# Fitting an antibody Fv to a charged patch on a bacterial enzyme

The difficulty with this site is that it mixes two kinds of chemistry. Acidic side chains, which need polar partners if they are to give up their water, lie beside a methionine and a proline that suit nonpolar cover, with arginines nearby. The target is a bacterial enzyme of the catechol 2,3-dioxygenase-like lactoylglutathione lyase family.

Target sequence: MLGNLDARPTLGVRDLAAARAFYEGKLGLSVKDDHMPGTVVYKAGQGELFVYESRFAGTNQATAASWNAGAELGAIVAGLRAKGVAFEHYELPGMRLEGDIHVGEGMRIAWFKDPDGNILALGAGG

Starting Fv: VH: QVQLQQSGADLVRPGASVKLSCTASGFTFTSYFIHWVKQRPEQGLEWIGRILPRDGDTKYAPKFQDKATLTADTSSNTAYLQLSSLTSEDTAVYYCGRMSKTGSWGQGTTLTVSS VL: DIVMTQSQKLMSTSVGDRVSITCKASQIILILFAWYQQKPGQSPKPLIYLITLRATGVPDRFTGSGSGTDFTLTINNVQSDDLADYFCLQGFEWPRTFGAGTKLELK

Computed backbone of the complex, before any changes:
Amino acid sequence: MLGNLDARPTLGVRDLAAARAFYEGKLGLSVKDDHMPGTVVYKAGQGELFVYESRFAGTNQATAASWNAGAELGAIVAGLRAKGVAFEHYELPGMRLEGDIHVGEGMRIAWFKDPDGNILALGAGG
Amino acid sequence: QVQLQQSGADLVRPGASVKLSCTASGFTFTSYFIHWVKQRPEQGLEWIGRILPRDGDTKYAPKFQDKATLTADTSSNTAYLQLSSLTSEDTAVYYCGRMSKTGSWGQGTTLTVSS
Amino acid sequence: DIVMTQSQKLMSTSVGDRVSITCKASQIILILFAWYQQKPGQSPKPLIYLITLRATGVPDRFTGSGSGTDFTLTINNVQSDDLADYFCLQGFEWPRTFGAGTKLELK
Repeated sequence: MLGNLDARPTLGVRDLAAARAFYEGKLGLSVKDDHMPGTVVYKAGQGELFVYESRFAGTNQATAASWNAGAELGAIVAGLRAKGVAFEHYELPGMRLEGDIHVGEGMRIAWFKDPDGNILALGAGG
Repeated sequence: QVQLQQSGADLVRPGASVKLSCTASGFTFTSYFIHWVKQRPEQGLEWIGRILPRDGDTKYAPKFQDKATLTADTSSNTAYLQLSSLTSEDTAVYYCGRMSKTGSWGQGTTLTVSS
Repeated sequence: DIVMTQSQKLMSTSVGDRVSITCKASQIILILFAWYQQKPGQSPKPLIYLITLRATGVPDRFTGSGSGTDFTLTINNVQSDDLADYFCLQGFEWPRTFGAGTKLELK
């Protein structure tokens, strides 16, 4: 039923202005639209990323959204670091850190947070 | 200090075209959608459309697709609403605004279409 | 187009009263709902957005509630400064549509 429909990742943030500075200014996302005060829609490849103000922002400890960076993972991580993005370093079974990138099990993945603690990921290995 | 300064009242004849302006200050003009809204005294508010000044991307309500044209001039931080083939139904106050929680709407421009 | 119906066109009240203004959407619109206030001679200003969040500078005697198709703006302890028109807005579907408005006047 839903398999033929486009899913739209949806993120809560506490302050839209701070979120826009991060997602547009550091991550380089382009706005696609707004719906009303407290919302923004970003282009995300062929899909969309919806961001809205919520008092519940930052309460999850799971990855909220991820991008498949492919062969560009290292260059993207370096570029985001240059813009001041801090990368998370986790101790994970079967993986080791190579700089900011977790490597192992046939995959490479880097994690970072937005201003509200939403966990975001960049991956390669598929 | 976000401000949207709109052009003054205008009186035009039926069948003509008019171009209303909305000059922005206090924010990065290219990064925010500018919305346009029509208000008639007993008809309430009607959303006309919106534009992103950076690339000129527009979206219109179907009722206004053949009536309104939205443009933006990033060198002067000014958005424009052009209305064509004017009739008495176009007599209204027109607002430009941002969809923000701080309330960033212009003061409105009164357009009167009279023969 | 989604029709936003404000069945109360005019409401008369007194300072200190509690007033509830309602808005009904012609279909479910999720959280993409706002209230705007327009004082005489002024442009509209956001009052409540995303159903319950107060816009900047809005006192806490203004509260928004509702879900699905039925939404309410409640004004506790009405003040003379609250004389205005109140409009609902849906942002769920294009085009964006407003209710016809509810005028609040003081006795």

All structures and effects on binding here are a prediction model's presumably reasonable guesses, and none is measured. HC and LC mark the binder's heavy and light chains, each numbered sequentially rather than by an antibody scheme. Every trial is built on, and compared with, the best design so far, called the template.

## 1. HC Tyr32 to Ser, LC Tyr49 to Lys

Predicted binding is greatly reduced, and the starting design remains the template. There, HC Tyr32 in CDR-H1 rests against target Arg20. The framework residue LC Tyr49 covers target Pro37, Gly38 and Glu53, and hydrogen-bonds to that glutamate.

Lysine could in principle pair with the acid, but neither replacement offers a broad ring. Lost surface is a plausible cause, although the variant cannot be placed reliably enough to check.

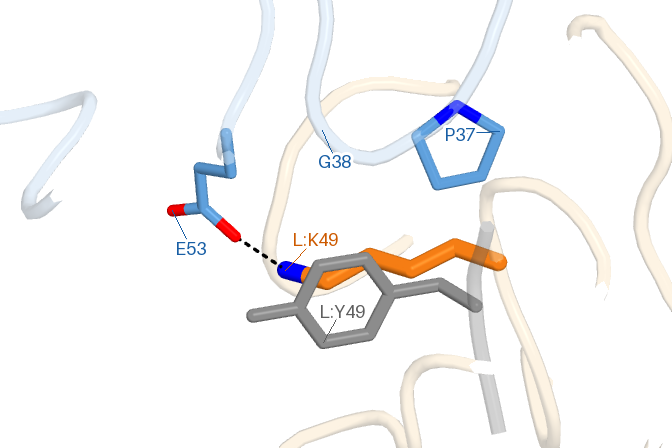
LC Tyr49 to Lys, with the old side chain in gray, the new one in orange, and target Pro37, Gly38 and Glu53 in blue. Throughout, dashed lines are the polar contacts of just the one model drawn; some don't hold up in repeat predictions, and the text doesn't count them.

## 2. HC Arg50 to Gln, LC Leu50 to Tyr

The modelled interaction gets much weaker, so both mutations are dropped. In the template, HC Arg50 in CDR-H2 forms a salt bridge with target Asp33, while LC Leu50 in CDR-L2 nestles among target Met36, Gly38, Thr39, Tyr52 and Glu53.

Glutamine gives up the charge, and tyrosine may be too large for the leucine's space. With no dependable model of this complex, either could be responsible.

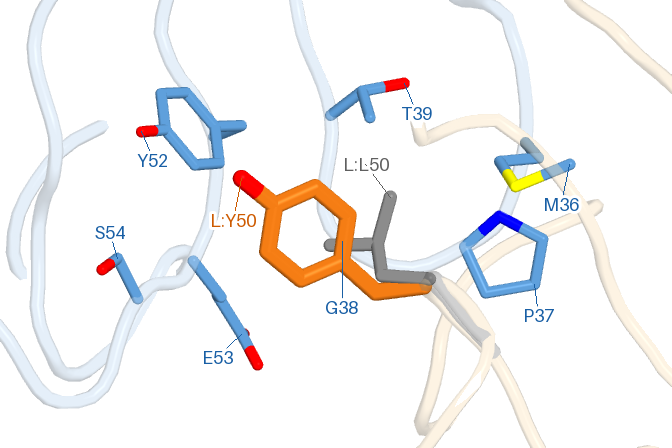
LC Leu50 to Tyr, overlaid on the template's pose, among target Met36 to Thr39 and Tyr52 to Ser54.

## 3. HC His35 to Tyr, LC Ala34 to Tyr

This pair is predicted to be very harmful and is discarded. HC His35 in CDR-H1 normally hydrogen-bonds to target Asp34, and LC Ala34 in CDR-L1 meets target Met36.

Where a methyl group already reaches the target, there is probably little room for a phenol ring. Enlarging the histidine could also spoil its hydrogen bond. Both ideas are inferences, since the variant's binding geometry is uncertain.

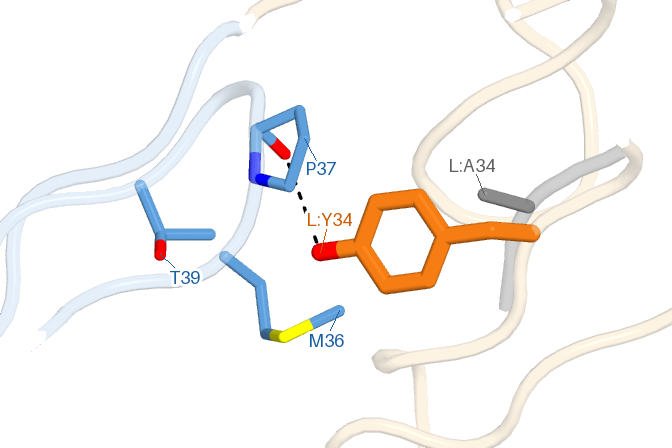
LC Ala34 to Tyr beside target Met36, Pro37 and Thr39.

## 4. HC Tyr32 to Val, LC Thr52 to Ile

Predicted affinity decreases sharply, and the template stays. HC Tyr32 loses the ring that lies against target Arg20. LC Thr52 in CDR-L2, which only grazes target Arg55, becomes wholly nonpolar beside that charge.

No trustworthy pose emerges. As in trial 1, a smaller residue at HC 32 accompanies a large loss, but again a second mutation clouds the cause.

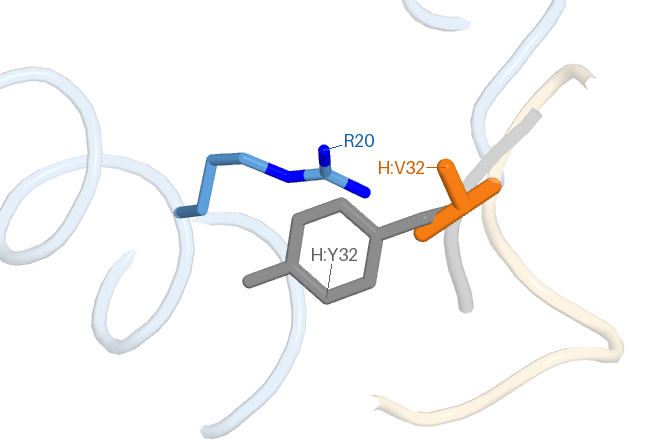
HC Tyr32 to Val beside target Arg20.

## 5. HC Phe33 to Leu, HC Met99 to Arg

Predicted binding is essentially unchanged, and neither mutation is adopted. In CDR-H1, the smaller HC Leu33 keeps the phenylalanine's contacts with target Asp33 and Asp34 but no longer reaches Val31 and Lys32. In CDR-H3, HC Arg99 lies along target Asp34, Met36 and Pro37 as methionine does, apparently using its long chain without forming a salt bridge.

Elsewhere, LC Leu32 loses contact with target Met36, and LC Arg96 loses its hydrogen bond to the target His35 backbone, at no evident net cost.

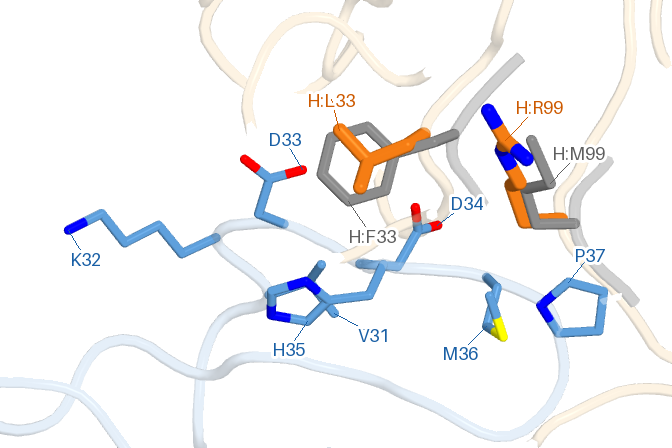
HC Met99 to Arg and HC Phe33 to Leu along target Val31 to Pro37.

## 6. HC Ser100 to Trp, LC Phe33 to Tyr, LC Leu53 to Asn

The predicted effect is strongly negative, so all three are left behind. In the template, HC Ser100 in CDR-H3 and LC Phe33 in CDR-L1 make only glancing contact with target Pro37 and Met36, respectively. LC Leu53 in CDR-L2 leans on target Glu53.

Tryptophan may crowd the target loop, and asparagine removes nonpolar surface, but the variant has no reliable placement to confirm either explanation.

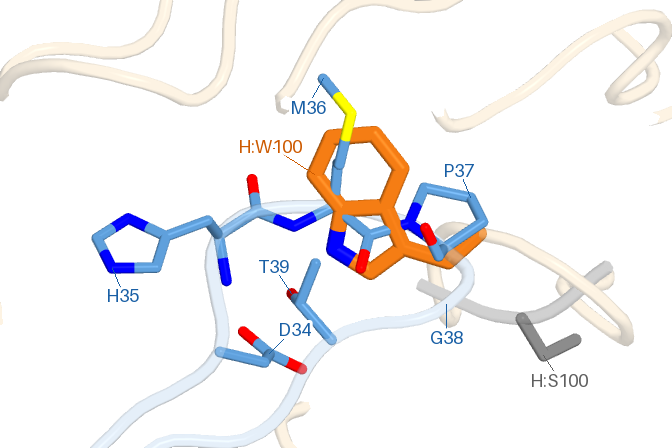
HC Ser100 to Trp, overlaid on the template's pose, near target Asp34 to Thr39.

## 7. LC Thr52 to Asp, LC Arg96 to Asp

Predicted binding is improved, and this variant becomes the template. LC Asp52 turns a marginal contact with target Arg55 into a salt bridge. In CDR-L3, LC Asp96 keeps a hydrogen bond to target His35, but gives up the arginine's packing there and its bonds to the backbone of target Asp34 and His35.

The new charge pair is an appealing explanation, though the two mutations are not tested apart.

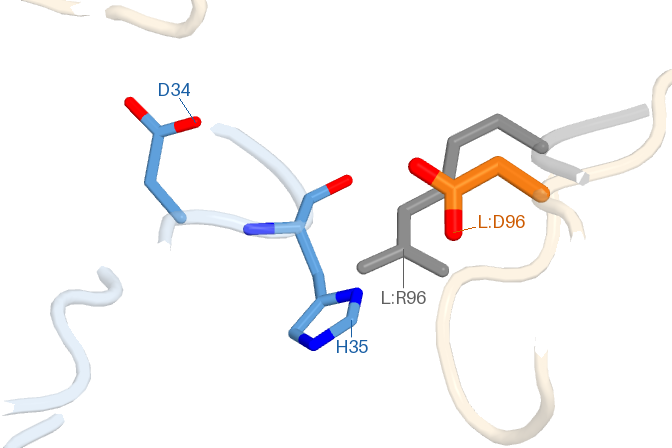
LC Arg96 to Asp beside target Asp34 and His35.

## 8. HC Ser31 to Thr, HC Ser100 to Glu

Together these are predicted to be harmless but no help, and the template is retained. HC 31 in CDR-H1 hydrogen-bonds to target Arg20 through its backbone, so threonine can do the same job. HC Glu100 trades a light touch on target Pro37 for a position near the like-charged Asp34.

HC Met99 loses contact with that aspartate, while backbone hydrogen bonds appear between HC His35 and target Asp34, and between LC Asp52 and target Arg55. Gains and costs may cancel.

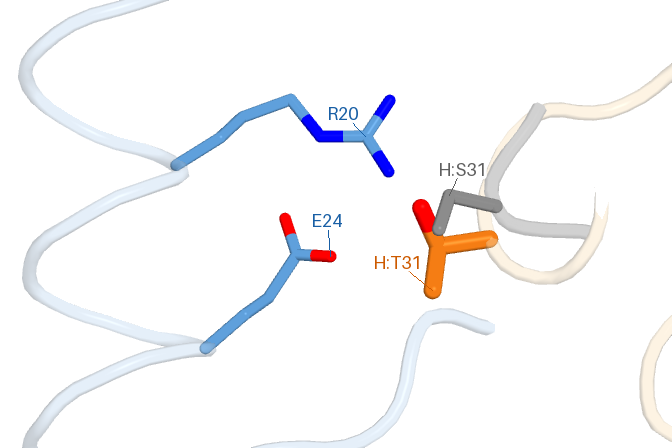
HC Ser31 to Thr near target Arg20 and Glu24.

## 9. HC Phe33 to Val, LC Gly91 to Met

Predicted affinity decreases greatly, and the pair is rejected. In the template, HC Phe33 spans target Val31 to Asp34, and LC Gly91 in CDR-L3 just brushes target His35 and Met36.

Trial 5 suggests that the phenyl ring is dispensable, but valine may be too short, or methionine may not fit where glycine sits. The modelled complex is too uncertain to decide.

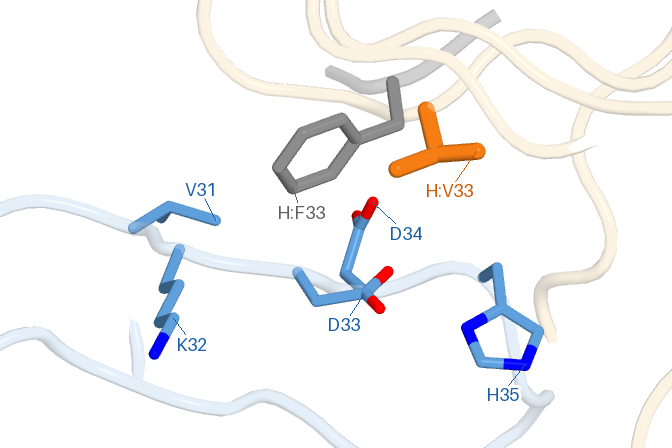
HC Phe33 to Val along target Val31 to His35.

## 10. HC Phe33 to Leu, LC Asp96 to Val

The modelled interaction gets stronger, and both mutations enter the template. HC Leu33 again contacts only target Asp33 and Asp34, while LC Val96 exchanges the hydrogen bond to target His35 for a faint contact. Elsewhere, HC Asp55 gains a salt bridge with target Lys43, and HC Leu52 parts from target Val31.

The contacts at the mutated positions do not explain the gain. The new salt bridge may contribute, as may removing a negative charge near an acidic loop.

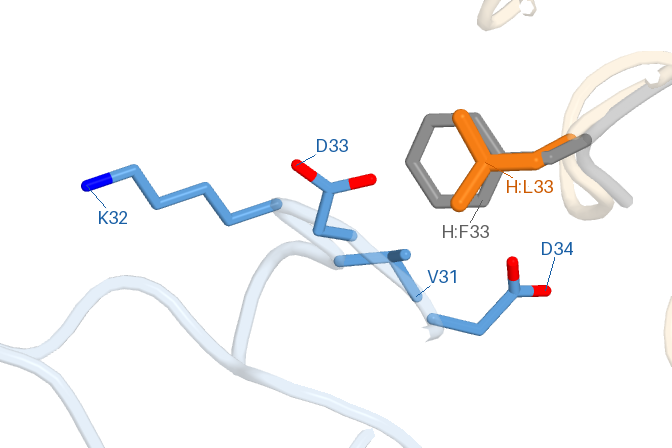
HC Phe33 to Leu along target Val31 to Asp34.

## 11. HC Tyr32 to Asp, LC Leu50 to Thr

Here predicted binding is reduced, so the template stands. HC Asp32 replaces ring packing against target Arg20 with a salt bridge. LC Thr50 only skims target Met36, Pro37 and Glu53, losing the leucine's close fit across the site.

One reading is that a solvent-accessible charge pair cannot repay the packing lost at these positions.

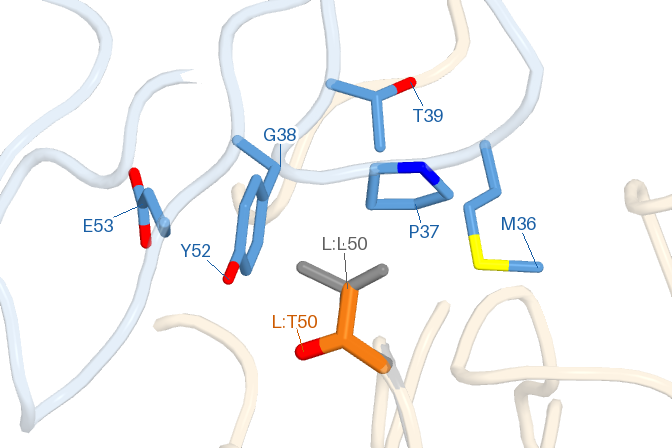
LC Leu50 to Thr among target Met36 to Thr39, Tyr52 and Glu53.

## 12. HC Tyr32 to Trp, HC Met99 to Tyr, LC Trp94 to Tyr

The predicted effect is positive, and all three are carried forward. HC Trp32 offers target Arg20 a larger ring, the kind of surface that suits a guanidinium group. HC Tyr99 keeps the contacts with target Asp34, Met36 and Pro37 and adds His35. In CDR-L3, LC Tyr94 lets go of target His35 but stays against Asp33 and now hydrogen-bonds to it.

HC Leu52 also settles against target Val31 and Lys32, while HC Lys59 loses its salt bridge to target Asp33. Better coverage of the loop may explain the gain, but no single mutation can claim it.

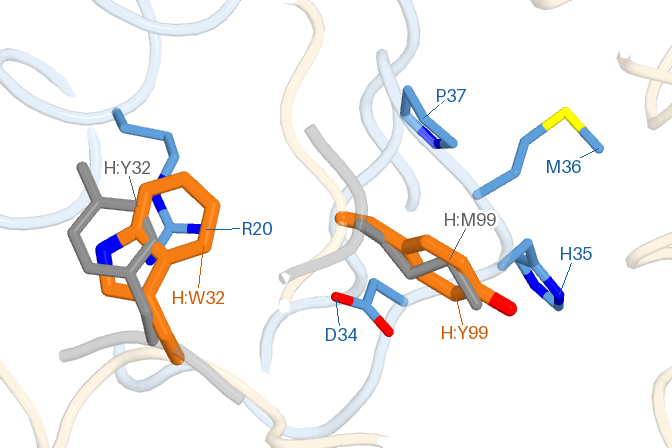
HC Met99 to Tyr and HC Tyr32 to Trp with target Arg20 and Asp34 to Pro37.

## 13. HC Ser100 to Asn, LC Val96 to Arg

Predicted affinity stays about level, and neither mutation is kept. HC Asn100, like serine, hardly reaches target Pro37. LC Val96 has no persistent target contact in this template, whereas arginine hydrogen-bonds to the target Asp34 backbone. The cost of desolvating the arginine may offset that bond.

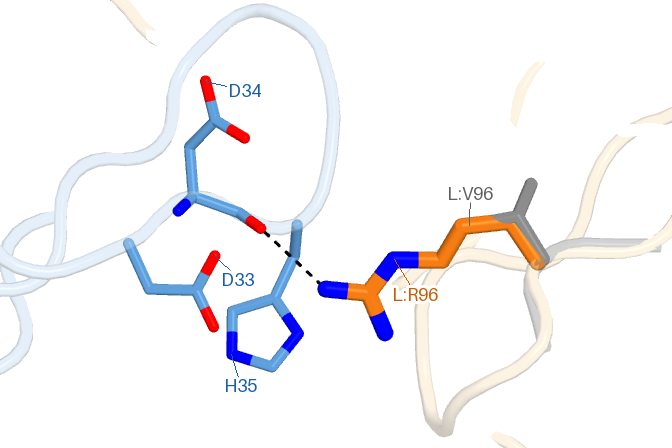
LC Val96 to Arg near target Asp33, Asp34 and His35.

## 14. LC Ile29 to Val, LC Val96 to Arg

The predicted effect is roughly neutral, leaving the template in place. LC 29 in CDR-L1 makes no lasting contact with the target as either residue. LC Arg96 again reaches the target Asp34 backbone, which valine does not. The same result with a different companion mutation suggests that arginine brings little net benefit here.

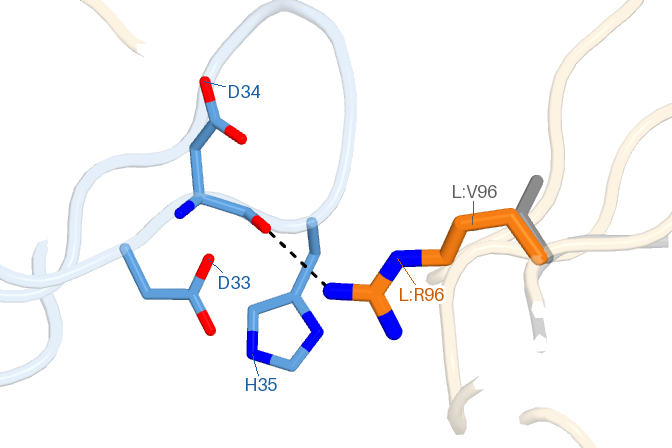
LC Val96 to Arg in this variant, with target Asp33 to His35.

## The final design and what the target wants

The best design comes from trial 12, and its predicted binding is greatly improved over the start, with a confidently modelled interface. It carries HC Trp32, Leu33 and Tyr99, plus LC Asp52, Tyr94 and Val96.

Final Fv: VH: QVQLQQSGADLVRPGASVKLSCTASGFTFTSWLIHWVKQRPEQGLEWIGRILPRDGDTKYAPKFQDKATLTADTSSNTAYLQLSSLTSEDTAVYYCGRYSKTGSWGQGTTLTVSS VL: DIVMTQSQKLMSTSVGDRVSITCKASQIILILFAWYQQKPGQSPKPLIYLIDLRATGVPDRFTGSGSGTDFTLTINNVQSDDLADYFCLQGFEYPVTFGAGTKLELK

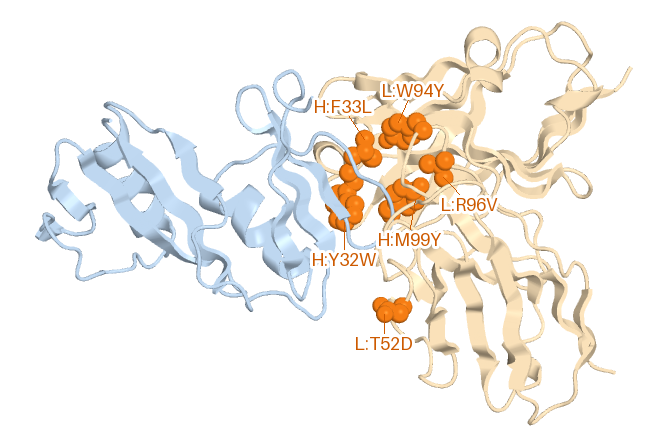
The final complex, with the target in pale blue, the binder in pale orange and side chains that differ from the start as orange spheres.

Because every trial combines mutations, preferences at single positions are inferences. The predictions favor close cover of the target's His35 to Thr39 stretch by tyrosines at HC 99 and LC 49 and leucines at LC 32 and LC 50, with LC Ala34 and Gly91 left small. They also favor an aromatic ring at HC 32 against target Arg20, and an acid at LC 52 facing target Arg55.

The favored design gives the target's acids polar partners: HC Arg50 and LC Tyr94 for Asp33, HC His35 for Asp34, and HC Lys101 for Asp15 and Glu53. Leucine suffices at HC 33, and LC 96 appears not to need a hydrogen bond.

The changes to avoid, by these predictions, are shrinking HC 32, swapping LC Leu50 for a bulkier or a smaller polar residue, and putting large side chains at LC 34 or LC 91, or tryptophan at HC 100. An added salt bridge or hydrogen bond looks most promising when the surrounding packing survives.